User: The target is a Knr4/Smi1-like domain-containing protein from Niastella: MNFLNESYLKFQFIYPPEYIRIVELGLVNIQPWEILVDDRVKLRYEGLKSRYPERKLIPFAQRRDCDDVACWDLNNEGKLIIIHDYASVGYELVKEYNTFWDWFRDAIDDMVNFINDDIE

The starting design is a 94-residue minibinder: MRRRRYLTIEQAIPVKDPSRGRILLEFARRAAELFKRDDDDVKVPVYVRLEDGRLRIRFRIRVGDDLSREEIREVVREALRKALLLVEALKKLQ

Structure prediction before any mutation:
Amino acid sequence: MNFLNESYLKFQFIYPPEYIRIVELGLVNIQPWEILVDDRVKLRYEGLKSRYPERKLIPFAQRRDCDDVACWDLNNEGKLIIIHDYASVGYELVKEYNTFWDWFRDAIDDMVNFINDDIE
Amino acid sequence: MRRRRYLTIEQAIPVKDPSRGRILLEFARRAAELFKRDDDDVKVPVYVRLEDGRLRIRFRIRVGDDLSREEIREVVREALRKALLLVEALKKLQ
Repeated sequence: MNFLNESYLKFQFIYPPEYIRIVELGLVNIQPWEILVDDRVKLRYEGLKSRYPERKLIPFAQRRDCDDVACWDLNNEGKLIIIHDYASVGYELVKEYNTFWDWFRDAIDDMVNFINDDIE
Repeated sequence: MRRRRYLTIEQAIPVKDPSRGRILLEFARRAAELFKRDDDDVKVPVYVRLEDGRLRIRFRIRVGDDLSREEIREVVREALRKALLLVEALKKLQ
């Protein structure tokens, strides 16, 4: 599985070790979250760059059930943020996290909520 | 009557040596039989297949209507822990 690298980005970005660990363990889907690697991360990166030109975002996961995307915000020291993609510029910020593990704990809650949602 | 969704945890691990794909698949399927759950209130079948040079492992979680949110969280955490252990073992075999 391939990350965004310096050759593609045209700048250096170092992925957090915690995230590298998750990807090395092969996690691709922890519904509703999907891990973004290979062509999927490139596609989302380019889309975010086009839709939010004042931001500098490295996406790493996305929800399959809505337009939420988890990113590192390079304009804010790599802080982990959730962007509601396709929102009007200035209305896209959903949430910020201090650590990757704070996000991951919420992702587990999202999994629990996913099980509890009714089919219909 | 309403039904709860199935929750999927999926992993995809590249097979380094294609000639070993069938041996790794057999190991993973045996491990899956150990990690699955088939209790009254919790069903977690574990599926393994070899596809496009990758082992794909799916834990499918379904819980009974009576389980609390806290109990569901424990089921999810247990399945995730097992998924990570299985991949750690597969990586050591390669």

Where do they meet?

Model: The binder's first strand pairs with the target backbone between Gly26 and Gln31. Its second helix lies across target Leu25, Leu27, Phe104, Met111 and Val112, while its N-terminal loop meets target Phe114, Ile115 and the acidic tail beyond. All structures and binding outcomes here are computed predictions, not measurements.

User: Call the best design so far the template, and compare each mutant with it. What does Gln11 to Val do?

Model: It is predicted to be severely damaging. In the first strand, glutamine hydrogen-bonds to the backbone of target Leu25. Valine still rests against target Gly26 and Leu27, but its side chain cannot form that bond. The binder's N-terminal loop also loses contacts, so the cost may not be purely local.

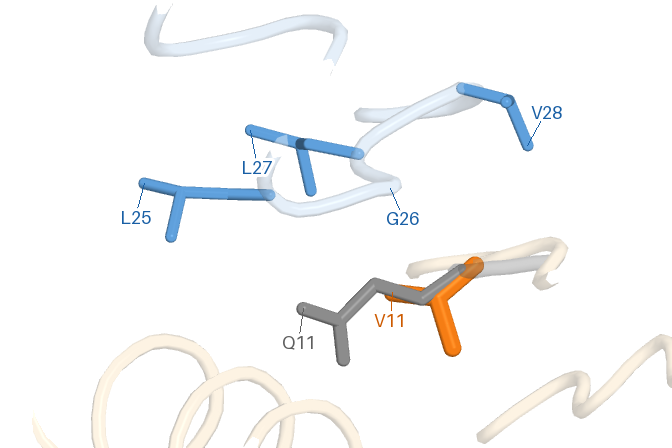
Gln11 to Val, with the old side chain gray, the new one orange, and target Leu25, Gly26, Leu27 and Val28 blue. Dashes in these pictures mark polar contacts in a single prediction; a bond that most other predictions lack is treated as absent in the text.

User: What about Tyr6 to His?

Model: This substitution is expected to help greatly, and the mutant becomes the template. Either ring, in the N-terminal loop, only grazes target Gln31 and Phe114. Binder Leu80 gains a contact with target Ile108, but the contacts do not really explain so large a gain.

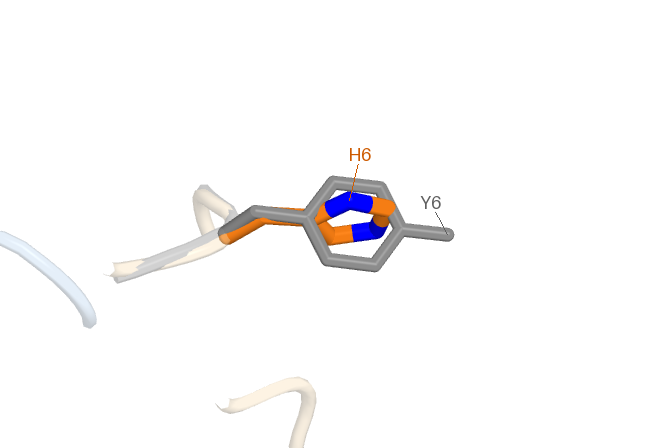
Tyr6 to His, with no target residue near enough to show.

User: And Arg5 to Lys?

Model: It is predicted to be tolerated without benefit, so the template stays. This loop residue loses its salt bridge to target Asp117 and its contact with Ile119, but lysine still lies against target Phe114 and keeps the backbone hydrogen bond to Ile115.

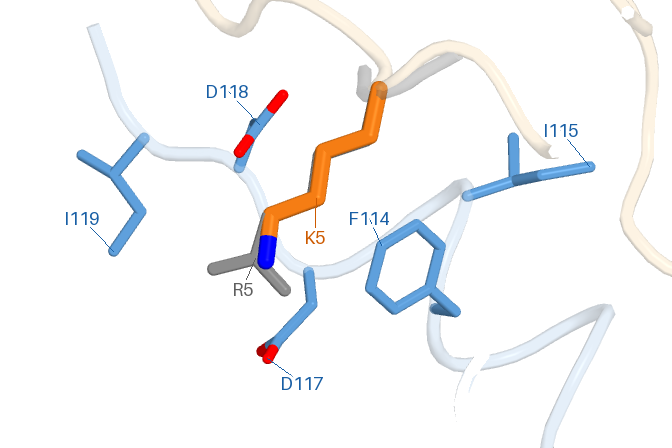
Arg5 to Lys beside target Phe114, Ile115, Asp117 and Ile119.

User: How does Lys91 to Leu fare?

Model: It is expected to hurt badly. From the second helix, lysine donates a hydrogen bond to the backbone of target Glu24. Leucine is shorter, has no side-chain donor and scarcely reaches target Glu24 and Leu25. Losing this polar anchor plausibly contributes, though binder Thr8 and Ile72 also lose packing.

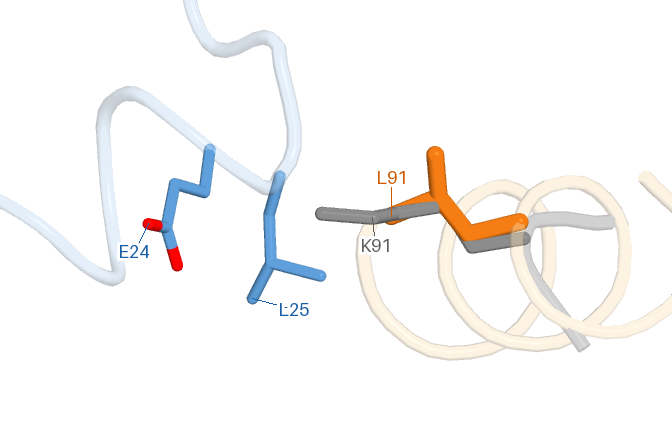
Lys91 to Leu beside target Glu24 and Leu25.

User: What happens with Leu84 to Phe?

Model: The substitution is predicted to be damaging. Leucine, on the second helix, sits against target Leu25 and Leu27. Phenylalanine trades Leu27 for target Ile22, and binder Leu80 loses touch with target Phe104. The larger, flat ring may fit this hydrophobic patch less well.

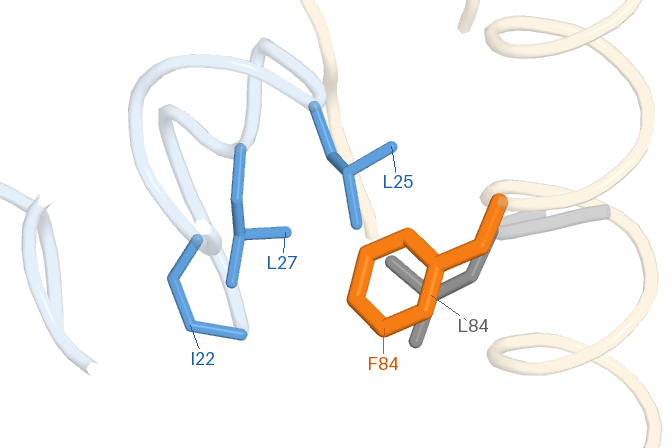
Leu84 to Phe with target Ile22, Leu25 and Leu27.

User: Leu7 to Met?

Model: This one is predicted to be highly damaging. Leucine in the first strand touches target Gln31, Met111, Phe114 and Ile115, whereas the unbranched, flexible methionine keeps only Met111. Binder Arg4 and Arg5 also lose contacts while Arg3 gains a salt bridge to target Asp117, suggesting that the neighbouring loop shifts.

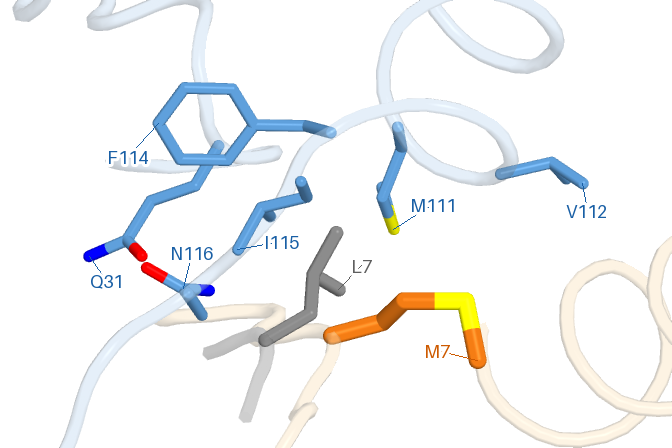
Leu7 to Met among target Gln31, Met111, Phe114 and Ile115.

User: And Leu7 to Gly?

Model: It is predicted to be advantageous, and Gly7 joins His6 in the template. With no side chain, glycine only brushes target Gln31, Met111 and Ile115, but binder Ile61 now meets target Ile115, and binder Val76 meets target Val112. Removing bulk may let the surrounding surfaces settle together, which methionine would not allow. Lost leucine contacts alone therefore cannot explain the methionine result.

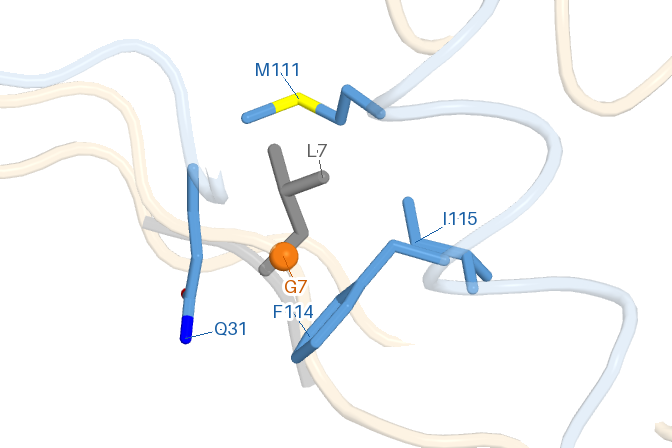
Leu7 to Gly among target Gln31, Met111, Phe114 and Ile115.

User: What does Arg5 to Lys do on this template?

Model: Again it is predicted to be tolerated, with no gain. Lysine gives up a hydrogen bond to the backbone of target Phe114, but retains the packing there and the backbone pairing with target Ile115.

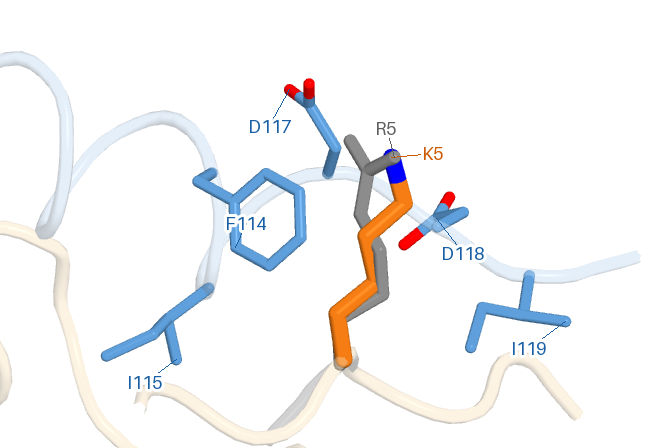
Arg5 to Lys near target Phe114, Ile115 and Ile119.

User: And Gln11 to Val on this template?

Model: This time it is expected neither to help nor to hurt, and glutamine stays. The hydrogen bond to target Leu25 disappears as before, while contact with Gly26 and Leu27 persists. The earlier penalty therefore seems to depend on the rest of the binder, perhaps on how its N-terminal loop responds.

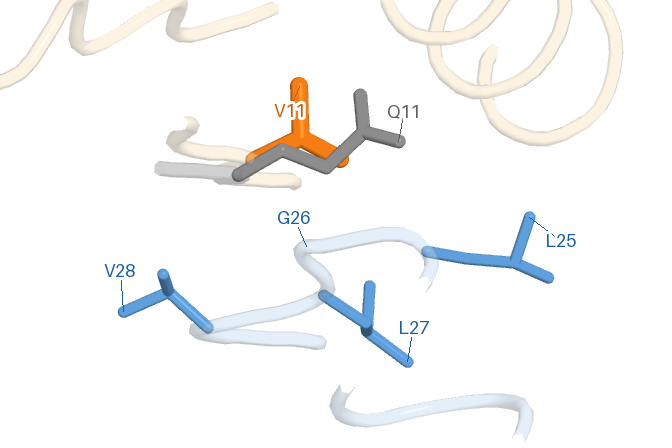
Gln11 to Val alongside target Leu25, Gly26, Leu27 and Val28.

User: What about Arg5 to Ile?

Model: Isoleucine is expected to hurt a great deal. The hydrogen bonds to target Phe114 and Ile115 both vanish, along with the packing against Phe114, and the residue instead lies against target Ile115, Asn116 and Asp118. Since lysine is tolerated, a long, positive side chain probably suits this acidic region better than a branched, nonpolar one.

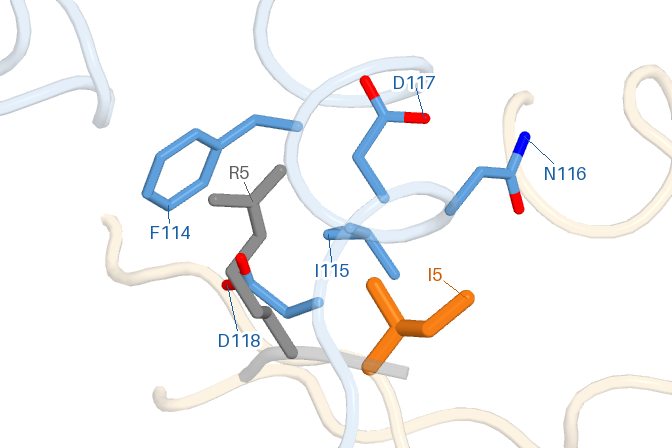
Arg5 to Ile with target Phe114, Ile115, Asn116 and Asp118.

User: How about Thr8 to Ile?

Model: It is predicted to be tolerated, leaving the template unchanged. The threonine hydroxyl's bond to target Gln31 goes, but the bonds made by the binder backbone survive, as does the packing. This strand position appears to rely mostly on its main chain.

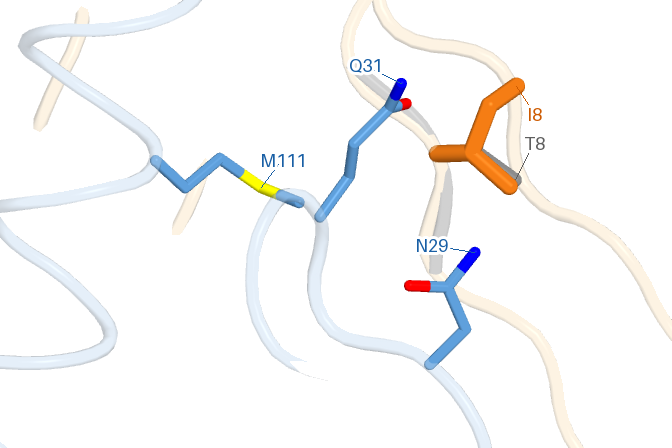
Thr8 to Ile near target Asn29, Gln31 and Met111.

User: Leu86 to Ile?

Model: No real change is expected. Neither side chain at this second-helix position makes lasting contact with the target. Binder Arg2 gains polar contacts with target Asn116 and Asp118, to no evident benefit.

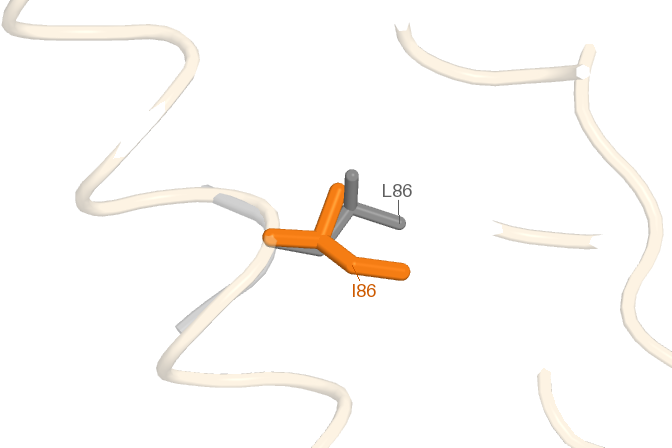
Leu86 to Ile, with no target residue close enough to draw.

User: What does Arg2 to Lys do?

Model: It is predicted to be neutral. Arginine in the N-terminal loop only skims target Asp118 and Ile119, and lysine keeps the charge and skims Asp118, so little is at stake.

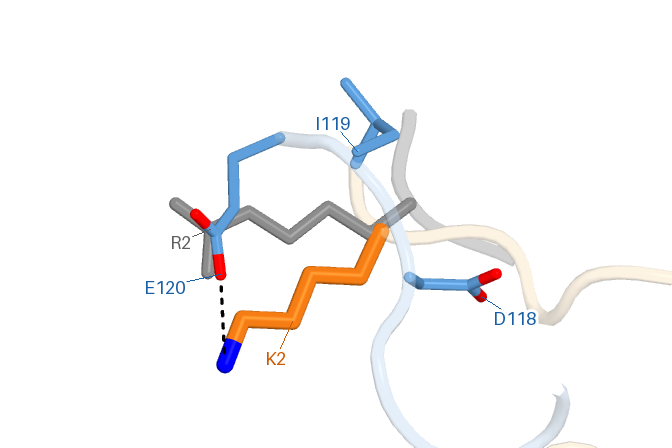
Arg2 to Lys near target Asp118, Ile119 and Glu120.

User: And Arg2 to Asn?

Model: That too is predicted to be tolerated, without improvement. Asparagine drops both the charge and the glancing contact with the target's tail, suggesting that neither matters much.

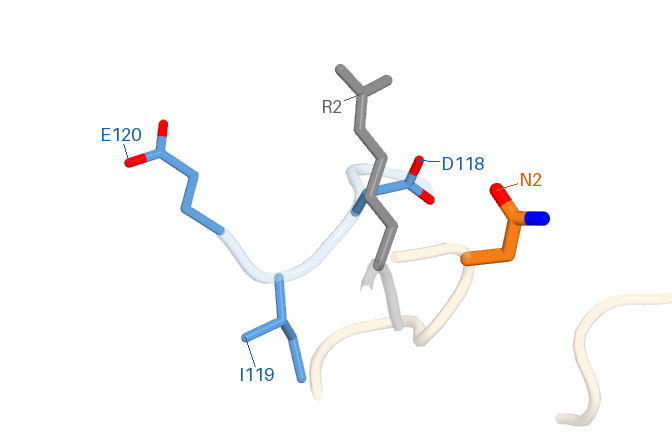
Arg2 to Asn with target Asp118, Ile119 and Glu120.

User: What about Arg77 to Ser?

Model: It is expected to make little difference. Arginine on the second helix just grazes target Ile108, and the short serine has no stable contact. Binder Arg5 loses its backbone bond to target Ile115 while binder Arg3 gains one to target Ile119, so the loop may have more than one workable arrangement.

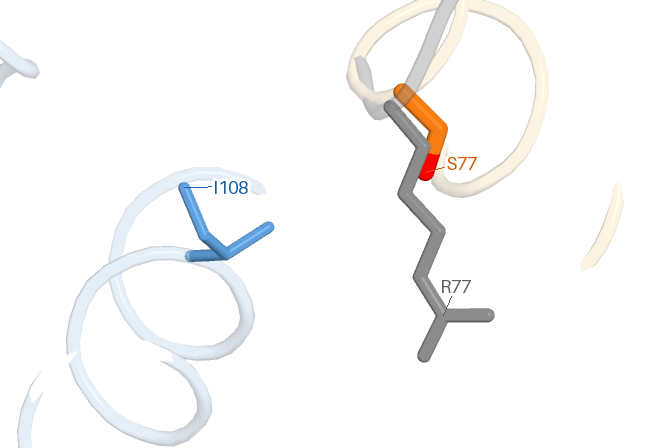
Arg77 to Ser near target Ile108.

User: And Met1 to Gln?

Model: The mutant is predicted to be neutral and is not kept. Methionine at the binder's tip has no steady partner on the target, and glutamine only brushes target Glu120.

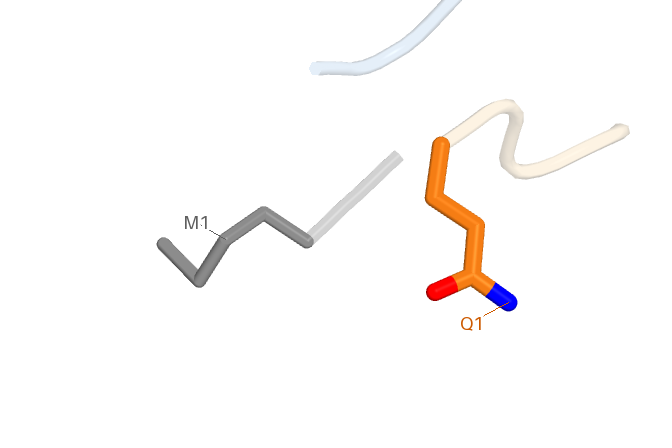
Met1 to Gln, with the old binder overlaid on the new pose and no target residue near enough to show.

User: Which design comes out best?

Model: The one carrying Tyr6 to His and Leu7 to Gly. It is predicted to bind far better than the start, and its interface is modelled with confidence. Its sequence is: MRRRRHGTIEQAIPVKDPSRGRILLEFARRAAELFKRDDDDVKVPVYVRLEDGRLRIRFRIRVGDDLSREEIREVVREALRKALLLVEALKKLQ

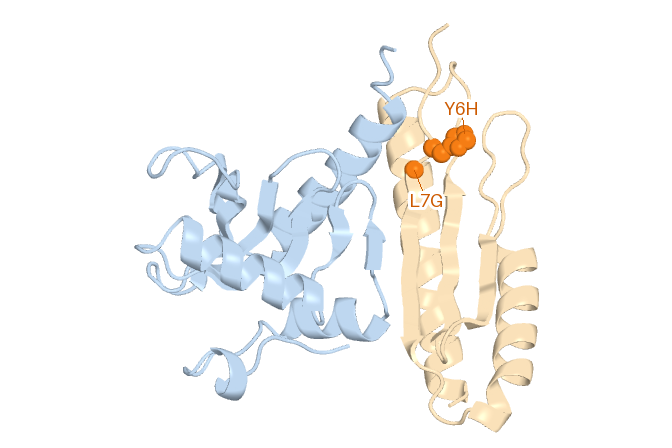
The whole final complex, with the target pale blue, the binder pale orange, and the substitutions to His6 and Gly7 marked by orange spheres.

User: What does this target want from a binder?

Model: The predictions favor a strand whose backbone, at binder Thr8, Glu10 and Ala12, pairs with target Gln31, Asn29, Val28 and Gly26. Beside it, they favor a helix whose aliphatic Ile72, Val76, Leu80, Leu84 and Val87 cover the target's hydrophobic surface from Ile115 across to Leu25. Polar contacts border this patch: binder Lys91 reaches the backbone of target Glu24, while binder Arg69 and Arg73 meet target Asn113 and Asp109. Of these helix positions, only 84 and 91 are probed by substitution.

Near the binder's N-terminus, the predictions prefer a long, positive side chain at position 5, histidine over tyrosine at 6, and glycine at 7. They disfavor isoleucine at 5, methionine at 7, phenylalanine at 84 and leucine at 91. Glutamine is the safer choice at 11, where the cost of valine depends on context, while positions 1, 2, 8, 77 and 86 accept the substitutions tried.